Client: This site on the 4'-phosphopantetheinyl transferase domain-containing protein from Pseudocercospora mixes acidic and basic side chains with hydrophobic ones, across helices and loops. How can an antibody Fv bury the greasy parts while accommodating the charges?

The target sequence is: MPPRPFPSQLRVGTDICQVSRIAKLIAKQRRPDSKPGASLHSFLRHLLTFRERLEFDLRYDKENKGYDTGKPSVSVIHHLAGRWAAKEAIIKALKPRKVTFADIEVLRRPGSNSTVGVILDRRADADAAGKHYRKTFEPGNEKASLEELAQKALALWRSAEGQEVQVSISHETEYATAVCLAPEMPAQGDVGGEAAARGLDATNDQE

The starting Fv is: VH: EVKLLESGPGLVQPSQTLSLTCTVSGFSLTDYSVSWVRQPPGKGLEWIAAIWSDGKKEYNSALKSRLSINRDTSKSQVFLKMNSLQTEDTAIYFCTRGGSLSVMNYWGPGTMVTVSS VL: DIQMTQSPPSLSASLGDKVTITCQASQDIIFFVAWYQQKPGKAPRQLIRYGEYLSLGTPSRFSGSGSGRDFSFSISNVASEDIASYYCLQFLKGKTFGAGTKLEIK

Here is the predicted structure of the unmutated complex.
């Protein structure tokens, strides 16, 4: 006799991330002549969307990030480990739907005391958004006034559309962990058709 | 290591021009902004002026007609001039560093300026 | 120009108390607020940036919150080394300090 189905339409995911693993990924030198901080920029491009990169840059000073030295502070490494764990927990909660870090945002909204996860309706074009972000906020070349930065931050926050998920992140010295609660969602391949979008295949003939 | 150090005349007479220098080390003036902030004895902080990494200048609107901020990036120095000094301009004057996303997060120890006959 | 109204002008607290200082902006400044501590005879030290983020070396008993026009700064478990004056700063357009709050222990 199979067990009775769980009565909720919620999915759960969890992940644990070793802080030293993140430190190693950031410290990895890809080329002998790479500028200090090049590995950090590459890691951030992989892990974060442009909205998340703006929040990260607001949270940390240039020195703490390590753009000039290639050696971010311990607080930066812990933060990034937490975001990694959060996105992995979200991915696990969404299986069998296939999502990547670029499909997910983990943000703290201005004036909010809570972190939220968002499964984006459309993948942000991270390269195009990253290039725009680099022109505006790249260390050493930023010319925008703080008023202009504020307007861009507001515009960026309002442009994210998607499904919210609940995320909780916890840190210790050596580890970051995260838990995600997400609603049941159709598999990504099912989104393209009317039946897939409404779950029509699931509700039509199989009662 | 980031450091800022103010230098100035100490005692000046009313109607004269104040000239202050902020000498910085551990960073380039082409990468960061520098602000001047003053504090009269027993009173609060007042932002005076800033010079941005690209050379743009910003002044406190109440003081703007008397102020000039300049820099010499090759000598790592920022200069403040204030004309037509009054006794109310007696204060400790600080220089402080910011950037495109940071604001006044490194400070010099300050220099006392007394405006007195 | 943006004005910052800081309250109260002074506080007296016992060790271990929680204290809260507020700043109100004359217009919406989103989250462009910083908080500074100044001990007598010393330069100010930044404790909090962008309304809520702890600056490097700031103990976790300090916190900030708020958005729009209304901002709060709190010290939990007040210690004797917290005797200082505290200032808010808006930095969205120009830079404006609040009038300050003097914290005394006893």
């Amino acid at each position: 006799m199979p067990p009775r189905p769980f009565p909720s339409q919620l999915r759960v995911g969890t992940d644990i991330c070793q802080v030293s693993r993140i430190a190693k990924l950031i410290a990895k030198q890809r080329r002998p002549d790479s500028k200090p901080g090049a590995s950090l920029h590459s890691f951030l491009r992989h892990l974060l969307t442009f909205r998340e990169r703006l929040e990260f840059d607001l949270r940390y000073d240039k020195e703490n990030k390590g753009y000039d030295t290639g050696k971010p502070s311990v607080s930066v490494i812990h933060h990034l480990a937490g975001r990694w764990a959060a996105k992995e927990a979200i991915i696990k909660a969404l299986k069998p739907r296939k999502v990547t870090f670029a499909d997910i945002e983990v943000l703290r909204r201005p004036g909010s005391n809570s972190t939220v996860g968002v499964i984006l309706d459309r993948r942000a074009d991270a390269d195009a958004a990253g290039k725009h972000y680099r022109k505006t906020f790249e260390p050493g070349n930023e010319k925008a006034s703080l008023e202009e930065l504020a307007q861009k931050a507001l515009a960026l926050w309002r442009s994210a559309e998607g499904q919210e998920v609940q995320v909780s992140i916890s840190h210790e010295t050596e580890y970051a962990t995260a838990v995600c609660l997400a609603p049941e969602m159709p598999a990504q391949g099912d989104v393209g058709g009317e039946a897939a979008a409404r779950g029509l295949d699931a509700t039509n003939d199989q009662e | 290591e980031v450091k800022l150090l103010e230098s100035g005349p100490g005692l000046v007479q009313p109607s004269q021009t104040l000239s202050l220098t902020c000498t910085v080390s551990g960073f380039s003036l082409t990468d960061y902004s520098v602000s001047w902030v003053r504090q009269p004895p027993g009173k609060g902080l007042e932002w005076i002026a800033a010079i941005w990494s690209d050379g743009k200048k910003e002044y406190n609107s109440a003081l703007k007609s008397r102020l000039s901020i300049n820099r010499d990036t090759s000598k790592s120095q920022v200069f403040l001039k204030m004309n037509s000094l009054q006794t109310e301009d007696t204060a400790i004057y600080f220089c402080t560093r910011g950037g495109s996303l940071s604001v006044m997060n490194y400070w010099g120890p300050g220099t006392m300026v007394t405006v007195s006959s | 120009d943006i004005q910052m109204t800081q309250s109260p002008p002074s506080l007296s607290a016992s060790l271990g108390d929680k204290v809260t200082i507020t700043c109100q902006a004359s217009q919406d400044i989103i989250f462009f607020v910083a908080w500074y501590q100044q001990k007598p005879g010393k330069a100010p030290r930044q404790l909090i940036r962008y309304g809520e983020y702890l600056s490097l070396g700031t103990p976790s008993r300090f916190s900030g919150s708020g958005s729009g026009r209304d901002f709060s700064f709190s010290i939990s478990n007040v210690a004797s080394e917290d005797i200082a004056s505290y200032y808010c700063l808006q930095f969205l357009k120009g830079k404006t300090f609040g009038a300050g709050t003097k914290l005394e222990i006893k």

Consultant: We can take that question mutant by mutant. Every structure and binding outcome here is computed, not measured. Numbering runs sequentially along each chain, not by an antibody scheme. Binder residues are marked heavy or light, and unmarked ones belong to the target.

Client: The first mutant has light Phe31→Asp, Phe32→Tyr and Tyr53→Leu. Originally, light Phe31 lies against Leu58 and Pro110, light Phe32 against Leu146 and Ala150, and light Tyr53 against Arg59. Is that positive, negative or null for affinity?

Consultant: Strongly negative, most likely, compared with the starting design. No reliable pose emerges. Putting a carboxylate among nonpolar residues is plausibly costly, but the three edits cannot be separated.

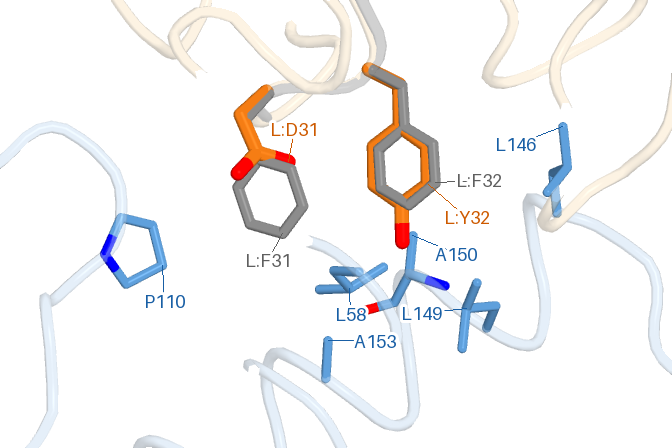
Light Phe31→Asp and Phe32→Tyr, overlaid on the earlier pose near Leu58, Pro110, Leu146 and Ala150, with old side chains gray, new ones orange and target residues blue. Throughout, dashed lines are the polar contacts of just the one model drawn; the text counts only contacts that most of the models share.

Client: Next come light Arg49→Tyr and Leu56→His. The arginine, a framework residue, hydrogen-bonds to the backbone of Leu58 and Arg59, rests on Tyr60 and Asp61, and forms a salt bridge with Asp61. The leucine grazes Asn64. Is it correct that this mutant outperforms the start?

Consultant: Incorrect; it is predicted to underperform badly, with no dependable pose. Tyrosine cannot supply arginine's charge or its array of hydrogen-bond donors, which may be the explanation, though the histidine could contribute.

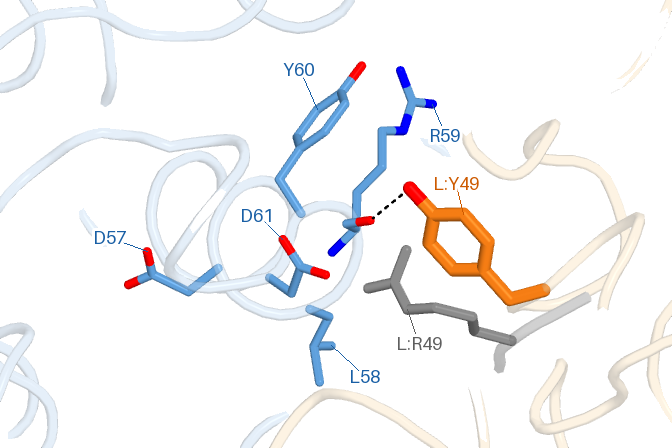
Light Arg49→Tyr beside Leu58, Arg59, Tyr60 and Asp61.

Client: Heavy Arg97 forms a salt bridge with Glu63, light Ile30 contacts Ala150 and Leu154, and light Phe31 meets Leu58 and Pro110. What do heavy Arg97→Met, light Ile30→Leu and light Phe31→Tyr do to binding?

Consultant: They weaken predicted binding greatly, and the complex becomes uncertain. Methionine cannot pair with Glu63 as arginine does, while the light edits alter shape and polarity at a hydrophobic surface. Any of these could matter.

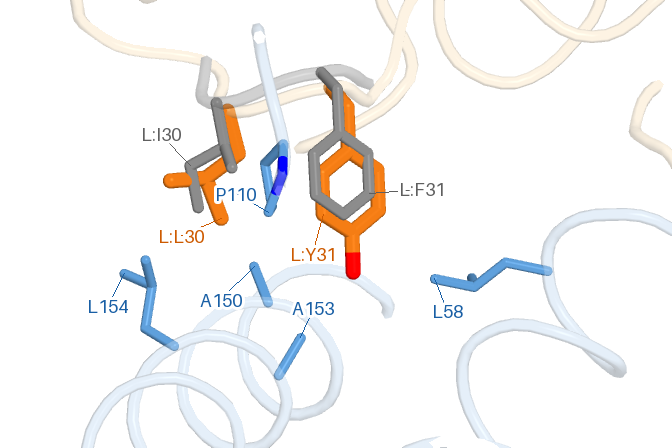
Light Ile30→Leu and Phe31→Tyr, overlaid on the earlier pose near Leu58, Pro110, Ala150 and Leu154.

Client: What's the verdict on heavy Asp31→Ser, heavy Tyr32→Lys and light Leu92→Phe? The aspartate just reaches Gly140, the tyrosine leans on Lys62, and the leucine sits against Glu147.

Consultant: Unfavourable, with much weaker modelled binding and no trustworthy pose. A new lysine beside Lys62 might be repelled, or the phenylalanine might crowd Glu147.

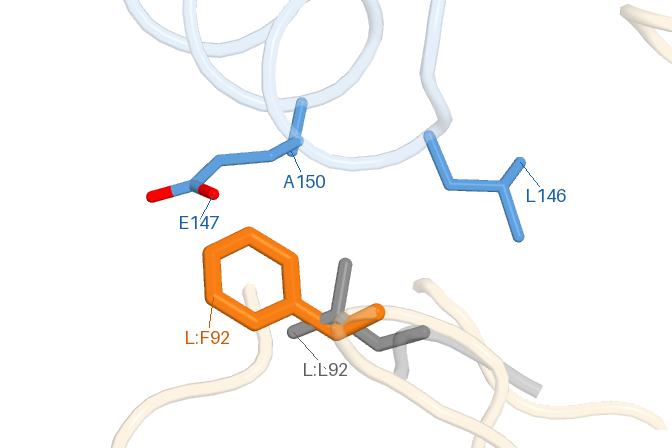
Light Leu92→Phe beside Leu146, Glu147 and Ala150.

Client: Heavy Ser53 brushes Glu142, and light Arg49 holds Asp61 and the neighbouring backbone. Could heavy Ser53→His with light Arg49→Gly weaken the interaction?

Consultant: Yes, it likely weakens it severely; the prediction settles on no clear pose. Glycine removes the entire side chain that makes those polar bonds. That is a reasonable suspect, although the bulkier histidine is not cleared.

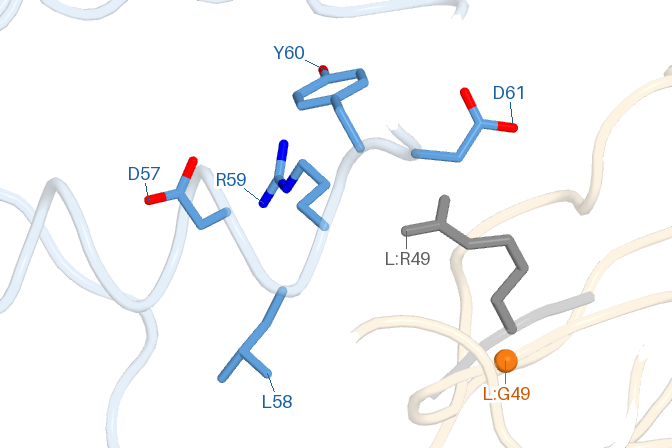
Light Arg49→Gly near Leu58, Arg59, Tyr60 and Asp61.

Client: Are heavy Thr30→Ser, Ser53→Met and Arg97→Pro expected to increase affinity? The threonine and serine have only glancing contacts, with Gly140 and Glu142 respectively, and the arginine pairs with Glu63.

Consultant: No; a large decrease is expected, without a credible pose. Proline gives up the charge and may distort the base of CDR-H3. Both replacements of heavy Arg97 remove its salt bridge, but neither comes alone.

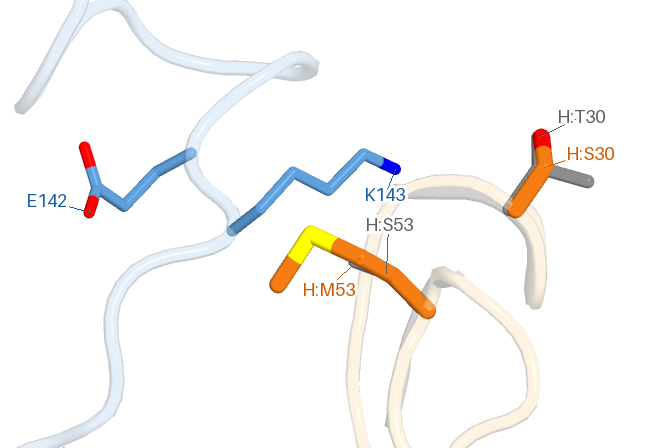
Heavy Thr30→Ser and Ser53→Met, overlaid on the earlier pose near Glu142 and Lys143.

Client: Rate heavy Tyr32→Lys by itself, where the ring lies against Lys62.

Consultant: Very negative, most likely, and again the pose is unresolved. Swapping an aromatic surface for a like charge near Lys62 probably explains it. This edit alone could account for the earlier result with heavy Asp31→Ser and light Leu92→Phe, so that mutant says little about those two.

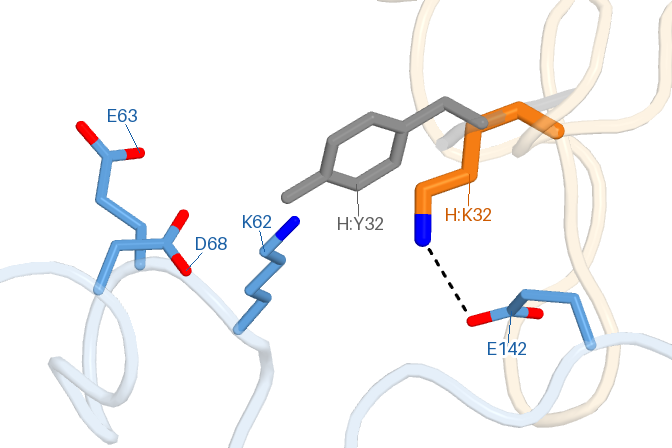
Heavy Tyr32→Lys near Lys62, Glu63, Asp68 and Glu142.

Client: Light Phe91, in CDR-L3, presses on Leu146. Is it correct that light Phe91→Ile outperforms the start?

Consultant: Incorrect; predicted performance is on par. Isoleucine hardly reaches Leu146, and the pose shifts. Light Phe32 loses that leucine too, but heavy Trp52 and Leu101 take it up, while heavy Glu58 approaches the like-charged Glu147. The gains and losses appear to cancel. The starting design remains the best design so far.

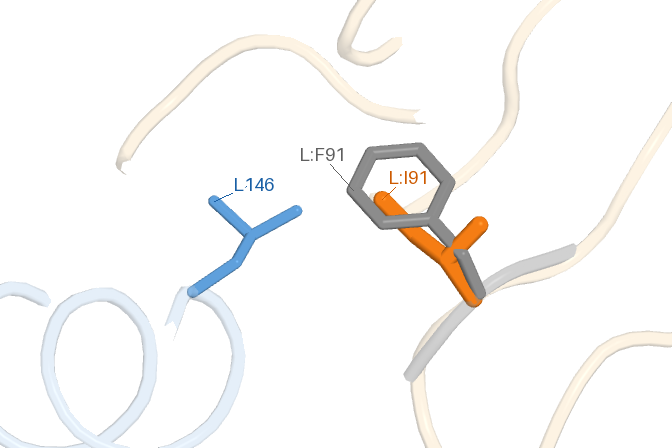
Light Phe91→Ile beside Leu146, with the old binder overlaid on the new pose.

Client: What do heavy Asp31→Ser, heavy Ser100→Phe and light Gly51→Ile do to binding? The aspartate skims Gly140, the serine skims Glu142 and Leu146, and the glycine has no consistent contact.

Consultant: They strengthen predicted binding, and all three are carried forward. Heavy Phe100, in CDR-H3, nestles against Phe137, Glu142 and Leu149. Light Ile51 covers Pro110 and Gly111, while heavy Ser31 only grazes Lys62. Heavy Leu101 gains Leu58, though light Arg49 stops resting on Tyr60 and Asp61. Larger nonpolar side chains probably bury surface that the small ones left open, but the credit belongs to the set.

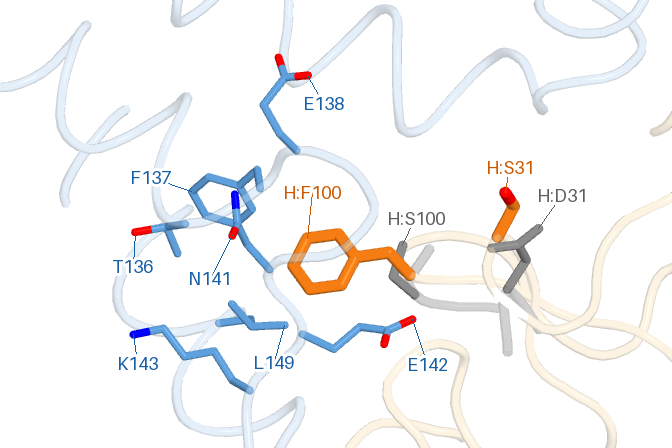
Heavy Ser100→Phe and Asp31→Ser near Phe137, Glu138, Asn141, Glu142 and Leu149.

Client: In that design, heavy Ser53 hydrogen-bonds to Glu142, light Arg49 bonds to the backbone of Leu58 and Arg59, and light Leu92 touches Glu147. What's the verdict on heavy Ser53→His, light Arg49→Leu and light Leu92→Ile?

Consultant: Unfavourable, with computed binding far below the best design so far and no convincing pose. Leucine's side chain cannot donate hydrogen bonds, and histidine may not fit where serine does. Every replacement of light Arg49 or heavy Ser53 has fared badly, though always alongside other edits.

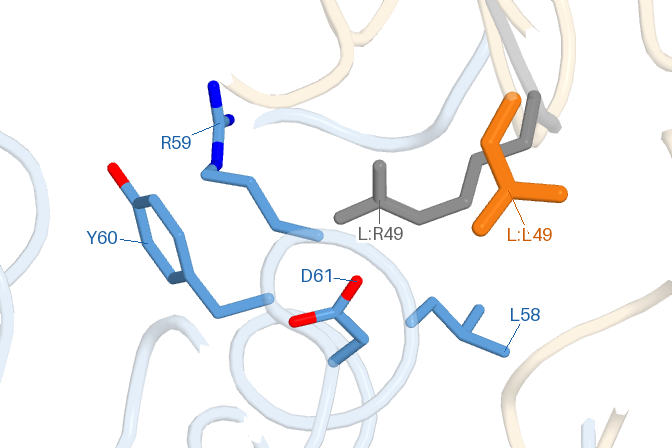
Light Arg49→Leu, overlaid on the earlier pose near Leu58, Arg59, Tyr60 and Asp61.

Client: Light Glu52, in CDR-L2, forms a salt bridge with Arg108, lies on Pro110 and hydrogen-bonds to the Gly111 backbone. Could light Glu52→Met weaken the interaction?

Consultant: Unlikely; it is predicted to strengthen it, and this becomes the best design so far. Methionine lies along Arg108, Arg109 and Pro110. Light Lys93 gains a salt bridge with Glu147, light Arg49 regains Tyr60, light Phe31 trades Leu58 for Leu154, and heavy Leu101 loses Asp57. An exposed salt bridge can be worth little once the cost of shedding water is paid, so a flexible nonpolar chain may suit this loop better.

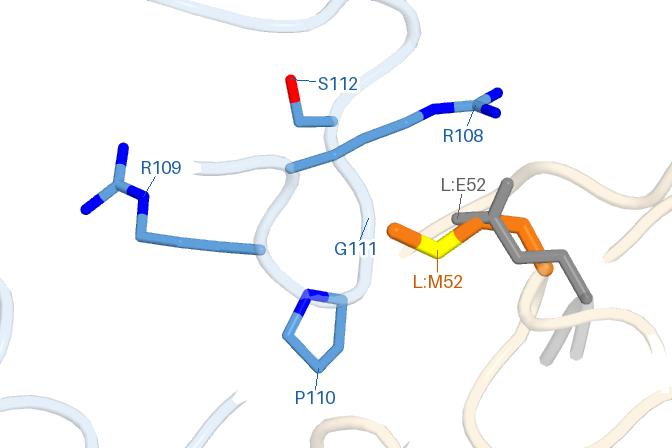
Light Glu52→Met against Arg108, Arg109, Pro110 and Gly111.

Client: Heavy Ser102 makes only faint contact with Asp61. Is heavy Ser102→Gly expected to increase affinity?

Consultant: No; a decrease is expected, so the serine stays. Glycine just brushes Glu142. Heavy Ser53 loses its hydrogen bond to Glu142, and heavy Phe100 leaves Glu138 and Asn141 while gaining Leu54. Heavy Tyr32 picks up Lys62 and heavy Trp52 picks up Leu146, apparently without compensating. Glycine may loosen CDR-H3, disturbing contacts well beyond its own.

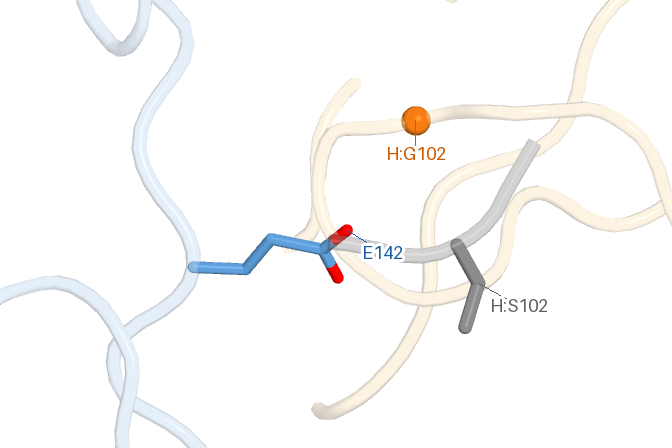
Heavy Ser102→Gly near Glu142, with the old binder overlaid on the new pose.

Client: Rate heavy Glu58→Asp with light Met52→Glu. The glutamate has no lasting target contact, and the methionine lines Arg108, Arg109 and Pro110.

Consultant: Negative, most likely, so neither is kept. Light Glu52 recovers its bonds to Arg108 and the Gly111 backbone, heavy Asp58 still makes no stable contact, and heavy Phe100 loses Glu138. The aspartate may play a part, but the result agrees with the earlier single edit in favouring methionine.

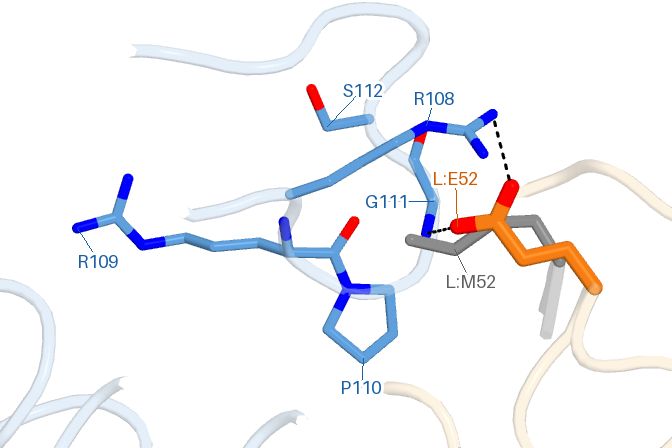
Light Met52→Glu beside Arg108, Arg109, Pro110 and Gly111.

Client: Now heavy Ser102→Gly comes with light Ile30→Val. The serine grazes Asp61, and the isoleucine rests on Ala150. Is it correct that this pair outperforms the best design so far?

Consultant: Incorrect; it underperforms in the prediction and is set aside. The pose shifts, valine meets Leu154 instead, and glycine has no persistent contact. Heavy Phe100 gains Asp57 but again loses Glu138 and Asn141, and the heavy Ser53 hydrogen bond goes too. Those losses match the glycine-only mutant, which points to glycine and leaves valine's effect open.

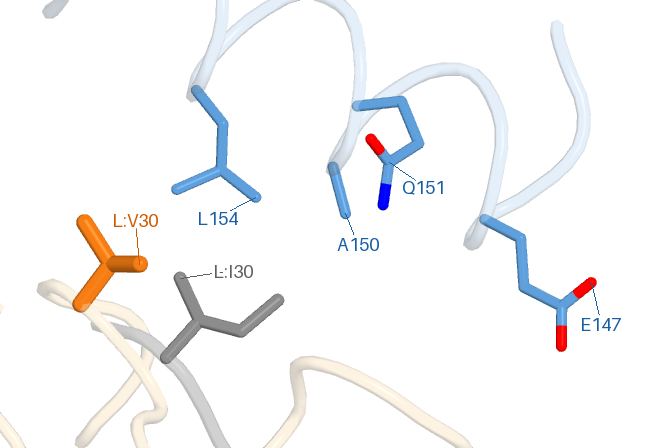
Light Ile30→Val near Glu147, Ala150, Gln151 and Leu154.

Client: What do light Ile30→Val and Phe32→Leu do to binding? The isoleucine contacts Ala150, and the phenylalanine covers Leu146 and Ala150.

Consultant: They strengthen modelled binding, and both are kept. Light Val30 reaches Ala150 and Leu154, light Leu32 retains Leu146 and Ala150, and light Phe31 gains Ala153. Heavy Phe100 loses Glu138, and light Arg49 loses Tyr60. Smaller nonpolar side chains may let CDR-L1 sit more snugly on this helix, though neither edit is tested alone.

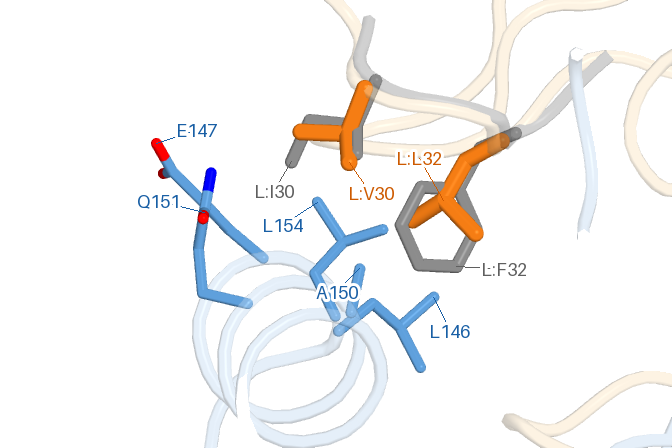
Light Ile30→Val and Phe32→Leu against Leu146, Ala150 and Leu154.

Client: Which design is best overall?

Consultant: That last one, with a confidently predicted interface and far better computed binding than the start. It carries heavy Asp31→Ser and Ser100→Phe, plus light Ile30→Val, Phe32→Leu, Gly51→Ile and Glu52→Met.

Its sequence is: VH: EVKLLESGPGLVQPSQTLSLTCTVSGFSLTSYSVSWVRQPPGKGLEWIAAIWSDGKKEYNSALKSRLSINRDTSKSQVFLKMNSLQTEDTAIYFCTRGGFLSVMNYWGPGTMVTVSS VL: DIQMTQSPPSLSASLGDKVTITCQASQDIVFLVAWYQQKPGKAPRQLIRYIMYLSLGTPSRFSGSGSGRDFSFSISNVASEDIASYYCLQFLKGKTFGAGTKLEIK

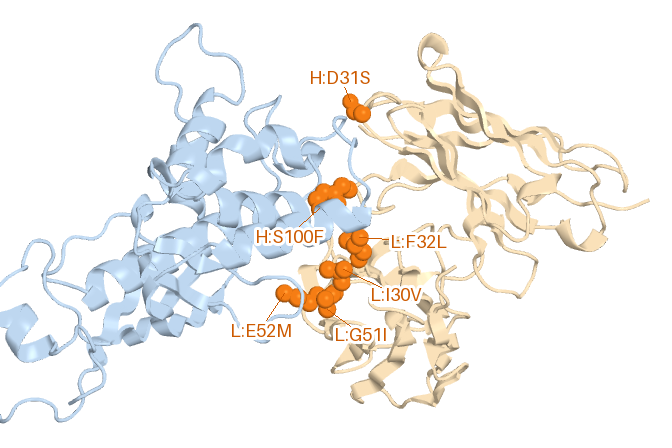
The whole final complex, with the target pale blue, the binder pale orange and side chains that differ from the start as orange spheres.

Client: So what does this target want from a binder?

Consultant: The predictions favour nonpolar cover, held in place by selected polar bonds. An aromatic at heavy 100 sits among Leu58, Phe137, Leu146, Leu149 and Ala150. Compact aliphatic residues at light 30 and 32 flank light Phe31 on the helix running from Leu146 to Trp157. On the loop from Arg108 to Gly111, they favour isoleucine at light 51 and methionine at light 52, beside light Tyr53.

For the polar bonds, they favour keeping light Arg49 for Asp61 and the nearby backbone, heavy Arg97 for Glu63, and heavy Ser53 for Glu142, although that evidence comes from combined edits. Light Lys93 also pairs with Glu147, and light 91 tolerates either phenylalanine or isoleucine in the starting design. The clearest things to avoid are lysine at heavy 32, glycine at heavy 102, and glutamate in place of methionine at light 52, despite the salt bridge it offers.